Biochemist: The target is an HK97 gp10 family phage protein from Bacteroidales.

Its sequence is: MAQNFYTKWQDAILADAGDYVSKEYRSFQTALVREISKYAAAVGAKVASNSKGHYDTSCFIERNGKFVYISHSSGLSRMGSGVRIELDSFLIRTAQNGKDYRGGCNQYCDIANLQSMIDGLLGK

The starting minibinder is: RNFNLKLRGGSLENIISDIKRVLEEMNVMVKLGELTPEQRDKIREQFIAEVEAAPEAGLEAIAEKFAAILKQYA

A model of the two together, with the target as the first chain:
């Protein structure tokens, strides 16, 4: 289970929630792609490509010519306005290829369910 | 290009999700070349400022406003 992943990185993410170019946030993005890669490998898939952007981290996962898109966006995680975005929340959906940033039907899950969602969306 | 950011609205839970989707769309648009990073940063700053300043009752209108703004760049 990957609940401990966020405990390790929570302080880095929260400390720099308004500055997604910080060294600590960039380290988090690298660690996140690595963690997603572990989940992909566990179901016989691989990370085909990734993007570590200013305000998001995304991956395309591939198995047998099928693709899944995963994105983590933490842009409002520290908002004090009564609006919050869950820190532990991933956008996930099917994709047509490793560059299909707009396809599919978006779903959301936490990191604990990410591996099973990857496996289910990739199908056989 | 197929711009189809559709907001649900209604309940507070849906409106908070819509705000998240507006932010996610901006990042997608940069990856697709529909926004420059500089344009995205400016739009994002205004969006967050409006969301932070608004009462709960105003949040749905803000999400709809910025979805319409993004559509112009698509």

Structural biologist: All the structures and outcomes here are computed, not measured by experiment.

Biochemist: Is the design a worse binder after Leu59 to Phe?

Structural biologist: Yes, it is predicted to bind worse. Leu59, in the binder's third helix, rests against target Val83. With phenylalanine there is no reliable placement on the target, so I can only infer that the larger, rigid ring fits this spot poorly. The starting design remains the current lead.

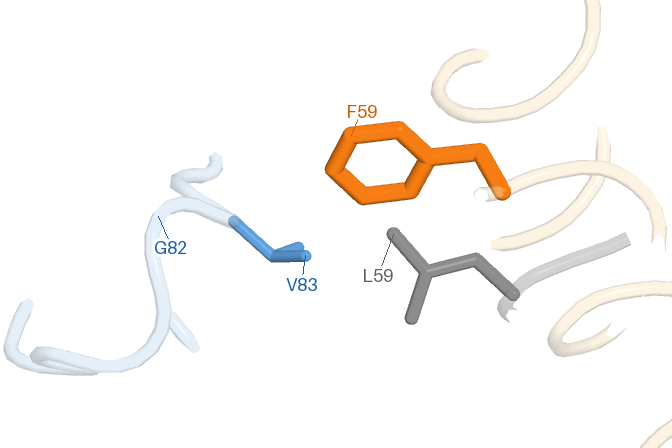
Binder Leu59 to Phe, overlaid on the earlier pose, with the old side chain in gray, the new one in orange and target Gly82 and Val83 in blue. Throughout, dashed lines are the polar contacts of just the one model drawn; the text counts only contacts that most of the models share.

Biochemist: Is Lys31 to Leu expected to enhance affinity or reduce it?

Structural biologist: It is expected to reduce it. Lys31, in the binder's first helix, forms a salt bridge with target Asp56 and lies against target Tyr101. How the variant docks is uncertain, but leucine cannot supply that charge pair, which is a likely reason. Lysine stays.

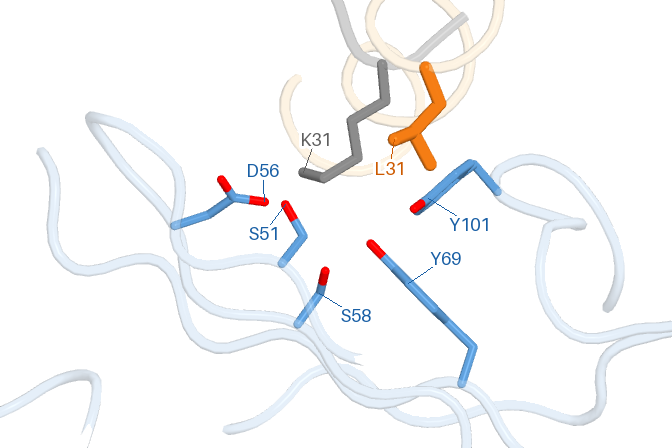
Binder Lys31 to Leu, overlaid on the earlier pose near target Asp56, Ser58, Tyr69 and Tyr101.

Biochemist: How does Val28 to Gln change binding?

Structural biologist: It erodes predicted binding. Val28, also in the binder's first helix, nestles against target Tyr101 and Arg102. The variant has no dependable pose, but a longer, polar side chain may be a poor replacement for compact nonpolar packing. Valine is kept.

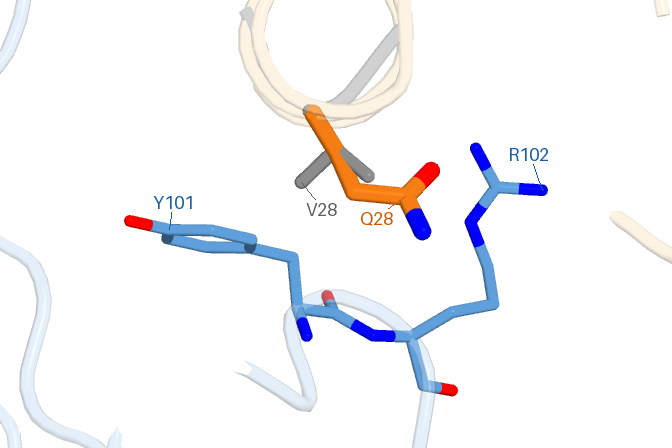
Binder Val28 to Gln, overlaid on the earlier pose beside target Tyr101 and Arg102.

Biochemist: Is the binder improved by Arg1 to Tyr together with Leu32 to Trp?

Structural biologist: It appears not; modelled binding worsens. Arg1, at the binder's N-terminus, touches target Arg102 despite their like charges, while Leu32 in the first helix contacts target Tyr101 and Arg102. Tyrosine would remove the repulsion, though two new aromatic side chains might crowd this patch. The pose is unresolved and I cannot blame either substitution alone. Neither is kept.

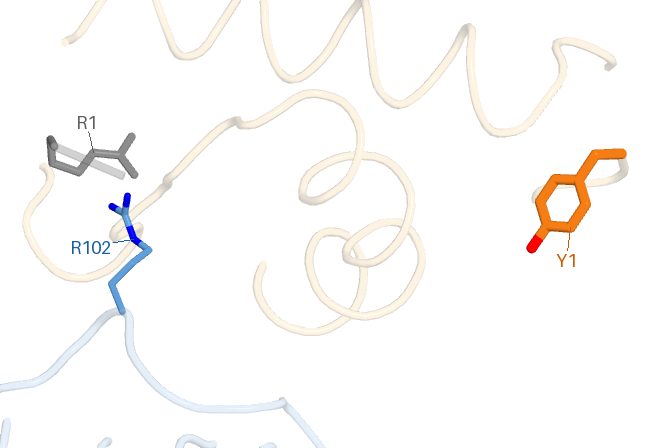
Binder Arg1 to Tyr, overlaid on the earlier pose beside target Arg102.

Biochemist: Which word fits binding after Pro37 to Glu, stronger or weaker?

Structural biologist: Stronger, by prediction. Pro37, in the binder's second helix, has no consistent contact with the target, whereas glutamate reaches target His54. Binder Asp41 also gains a hydrogen bond to that histidine, although binder Ile48 loses contact with target Leu76. A longer, acidic side chain plausibly suits the polar histidine ring, and removing proline may let the helix settle differently. This variant becomes the current lead.

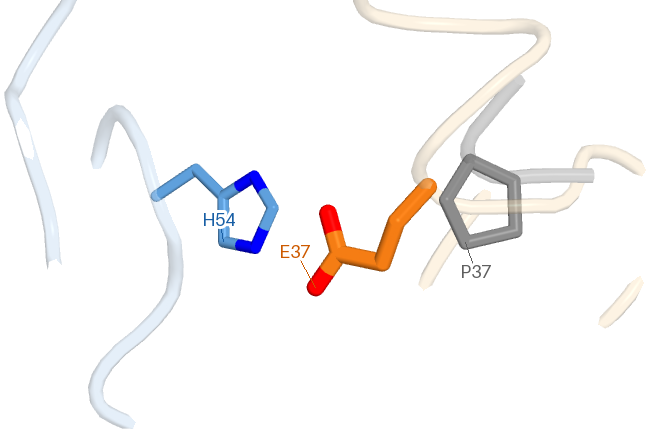
Binder Pro37 to Glu, with target His54.

Biochemist: Compared with the current lead, does Glu24 to Leu improve binding?

Structural biologist: No, predicted binding declines sharply. Glu24, in the binder's first helix, both lies against target Tyr108 and hydrogen bonds to it. Leucine could offer packing but no such bond, which may explain the loss, though the variant cannot be placed with confidence. Glutamate stays.

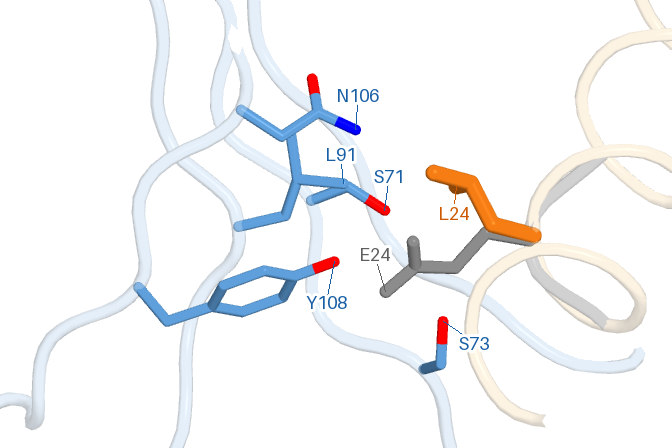
Binder Glu24 to Leu, overlaid on the earlier pose near target Ser73, Leu91 and Tyr108.

Biochemist: Is it a worse binder than the current lead after Phe3 to Gln and Arg40 to Ile?

Structural biologist: No, it is predicted to bind better. Phe3, in the binder's opening loop, only grazes target Arg102, and glutamine makes no lasting contact. In the second helix, Ile40 leans on target Tyr55, as the arginine does. Binder Asp41 and Arg44 gain hydrogen bonds to target Tyr55 and Ser74, respectively. Binder Asn2 now meets target Arg102, while binder Leu23 draws back from target Leu76. This comparison alone cannot divide the credit, and both substitutions pass into the current lead.

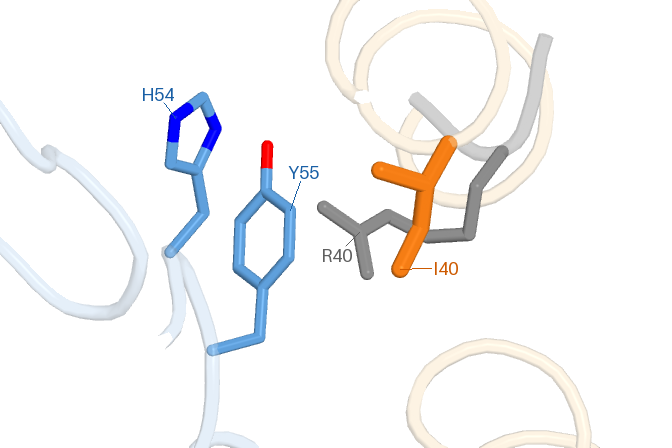
Binder Arg40 to Ile, with target His54 and Tyr55.

Biochemist: Should Leu23 to Gly with Lys31 to Leu raise affinity or lower it?

Structural biologist: The pair is expected to lower it greatly. Binder Leu23 only brushes target Gly75 and Leu76, but glycine there could destabilize the first helix. Replacing binder Lys31 again removes the charge that pairs with target Asp56. Both may contribute, but there is no trustworthy pose to show how. The current lead stands.

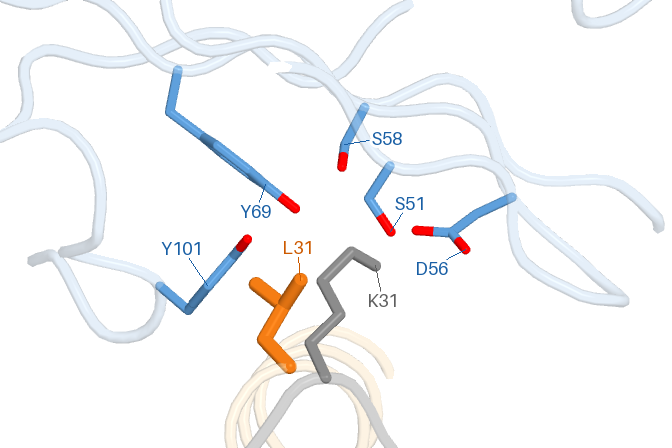
Binder Lys31 to Leu, overlaid on the earlier pose among target Ser51, Asp56, Tyr69 and Tyr101.

Biochemist: Briefly, what does Ile40 to Arg do to binding?

Structural biologist: It weakens predicted binding. Either side chain contacts target Tyr55, but with arginine back, neighbouring binder Asp41 loses its hydrogen bond to that tyrosine. This isolates position 40 and favors keeping isoleucine, perhaps because a compact hydrophobic group against the ring leaves Asp41 better placed.

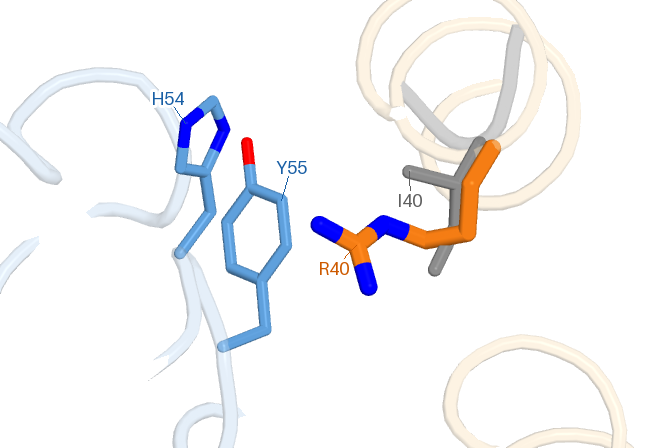
Binder Ile40 to Arg, with target His54 and Tyr55.

Biochemist: Does combining Lys31 to Leu with Asp41 to Phe improve the binder?

Structural biologist: It appears not; computed binding is far worse. Binder Leu31 still touches target Tyr101, but the salt bridge to target Asp56 is gone. Binder Phe41 settles against target Tyr20, giving up aspartate's hydrogen bonds to target His54 and Tyr55. Binder Leu23 regains target Leu76, yet nonpolar contact seems a poor exchange for the polar links lost from two helices. Neither substitution is carried forward.

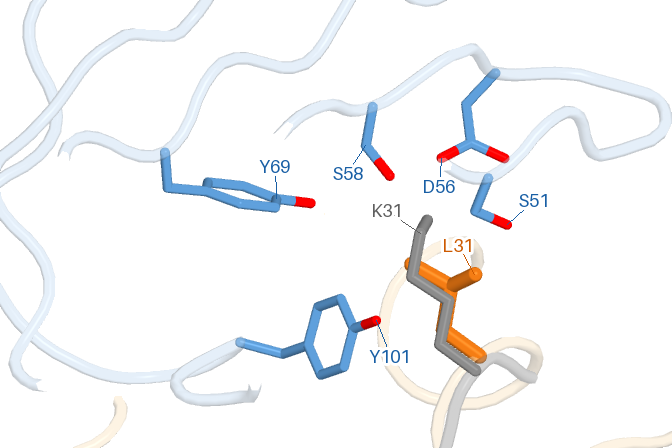
Binder Lys31 to Leu, with target Asp56, Ser58, Tyr69 and Tyr101.

Biochemist: Is binding stronger or weaker with Val28 to Ala and Glu34 to Gln?

Structural biologist: Weaker, as modelled. Binder Ala28 keeps contact with target Tyr101 but falls short of target Arg102. Position 34, in the loop after the binder's first helix, trades its salbridge with that arginine for a neutral hydrogen bond. Although binder Leu23 again meets target Leu76, both substitutions appear to loosen the hold on Arg102, and either could be responsible. Both are dropped.

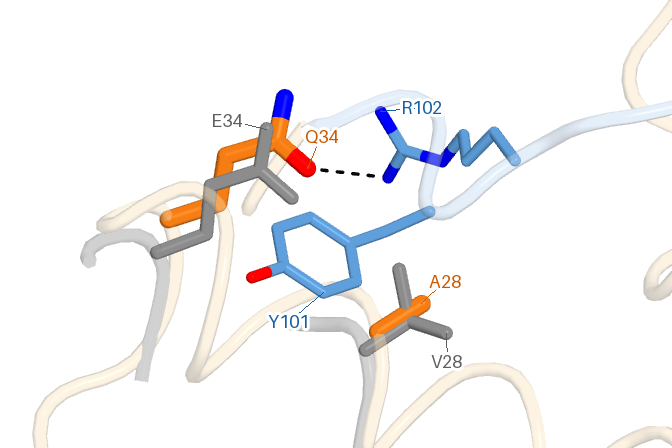
Binder Val28 to Ala and Glu34 to Gln, with target Tyr101 and Arg102.

Biochemist: Against the current lead, does the Asn27 to Lys version bind better?

Structural biologist: No, predicted binding falls steeply. Asn27, in the binder's first helix, sits against target Asp56 and hydrogen bonds to target Ser73. A positive charge near an aspartate sounds attractive, but no convincing pose emerges. Lysine may be too long for a site that accommodates a short amide. Asparagine stays.

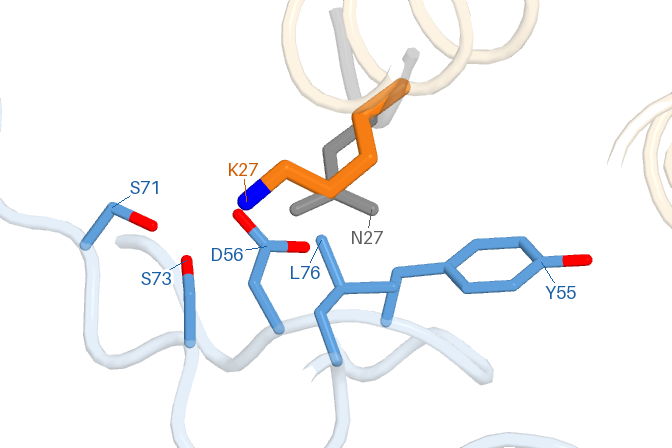
Binder Asn27 to Lys, overlaid on the earlier pose near target Tyr55, Asp56 and Ser73.

Biochemist: Does Arg44 to Val make a worse binder than the current lead?

Structural biologist: Yes, it is predicted to bind worse. Arg44, in the binder's second helix, lies along target Tyr55 and hydrogen bonds to both the backbone and side chain of target Ser74. Valine touches target Tyr55 and Leu76 but cannot make those bonds. Among other shifts, binder Lys31 gains hydrogen bonds to target Ser58 and Tyr69, while binder Asn27 loses its bond to target Ser73. The losses seem to outweigh the gains, and arginine is kept.

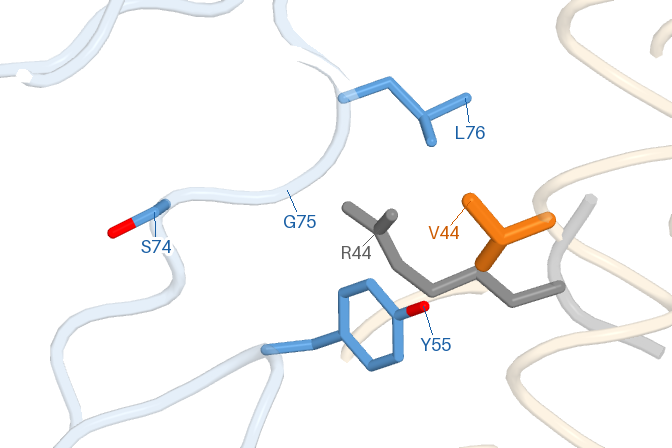
Binder Arg44 to Val, with target Tyr55, Ser74, Gly75 and Leu76.

Biochemist: Would Arg44 to Thr be affinity-enhancing or affinity-reducing?

Structural biologist: It is expected to be strongly reducing. Threonine contacts target Tyr55 and Met79, but the bonds to target Ser74 disappear, as does binder Asn27's bond to target Ser73. A new bond from binder Glu37 to the backbone of target His54 does not rescue it. Both short replacements suggest that arginine's reach matters, though the contacts do not explain why threonine costs more. The current lead is unchanged.

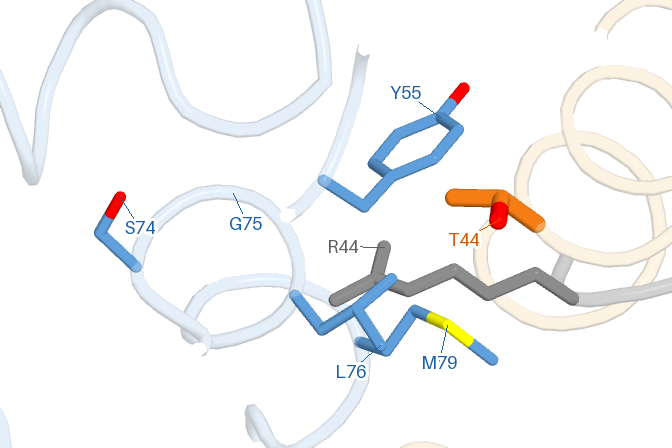
Binder Arg44 to Thr, with target Tyr55, Ser74, Leu76 and Met79.

Biochemist: How does Gln3 to Phe change binding?

Structural biologist: It boosts predicted binding. Glutamine has no stable partner on the target, whereas the restored phenylalanine lies against target Arg102, plausibly because an aromatic ring suits arginine's flat, charged end. Binder Asn2 gives up its contact with that arginine, and binder Arg44 loses its bond to the side chain of target Ser74. This variant becomes the current lead, and it points to Ile40 as the source of the earlier pair's gain.

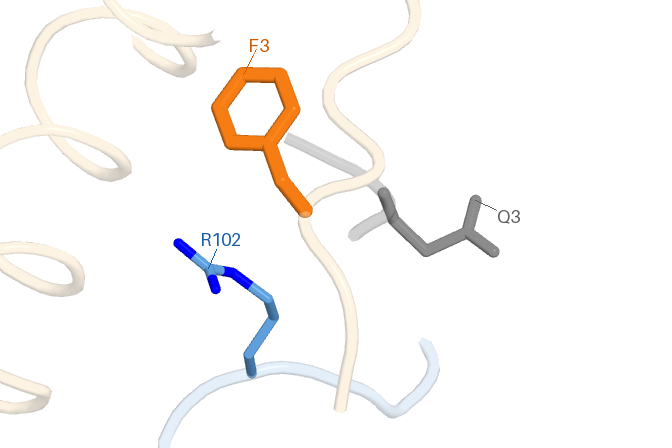
Binder Gln3 to Phe beside target Arg102, with the old binder overlaid on the new pose.

Biochemist: Relative to the current lead, is binding improved by Asn27 to Thr?

Structural biologist: No, modelled binding declines. Threonine retains contact with target Tyr55 and Asp56 but lacks asparagine's hydrogen bonds to the target's Tyr55 backbone and Ser73. Together with the lysine variant, this suggests that the amide's length and geometry matter more than polarity alone. Asparagine is retained.

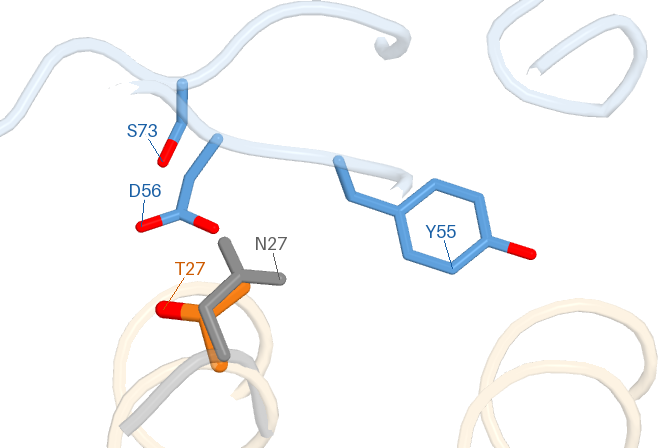
Binder Asn27 to Thr, with target Tyr55, Asp56 and Ser73.

Biochemist: Which design is best overall?

Structural biologist: The one that differs from the start by Pro37 to Glu and Arg40 to Ile. It is predicted to bind far better than the starting design, and its interface is modelled with confidence.

Its sequence is: RNFNLKLRGGSLENIISDIKRVLEEMNVMVKLGELTEEQIDKIREQFIAEVEAAPEAGLEAIAEKFAAILKQYA

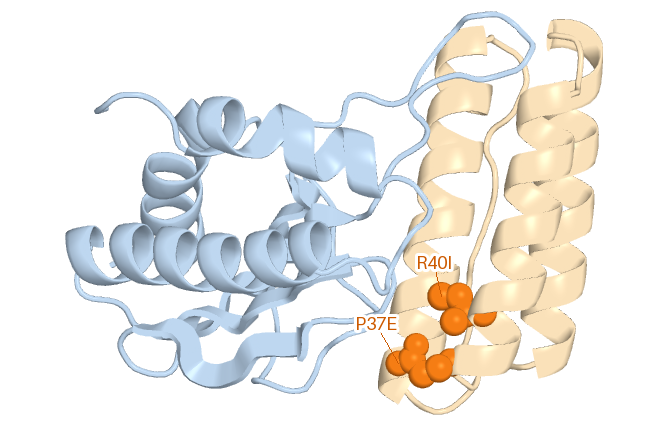
The whole final complex, with the target in pale blue, the binder in pale orange and the changed side chains, Glu37 and Ile40, as orange spheres.

Biochemist: What does this target want from a binder?

Structural biologist: On the binder's first helix, the predictions favor well-matched polar groups: Glu24 for target Tyr108, the short amide of Asn27 for target Ser73 and the Tyr55 backbone, and positively charged Lys31 for target Asp56. Around target Tyr101 and Arg102 they favor the binder's aliphatic Val28 and Leu32, with its aromatic Phe3 and acidic Glu34 also meeting the arginine. The evidence for Leu32 and Glu34 comes only from paired substitutions.

On the second helix, they favor Glu37 beside target His54, hydrophobic Ile40 against target Tyr55, and a long Arg44 that reaches the backbone of target Ser74. Binder Asp41, though never varied alone, ties this patch together with hydrogen bonds to target Tyr20, His54 and Tyr55.

They argue against trading the binder's hydrogen bonds and salt bridges for hydrophobic contact at positions 24, 31 and 44. They also disfavor shortening Arg44, replacing the amide at 27, and putting glutamine at 28 or phenylalanine at 59. Nonpolar side chains seem to help most where they sit beside the main polar links and leave them in place.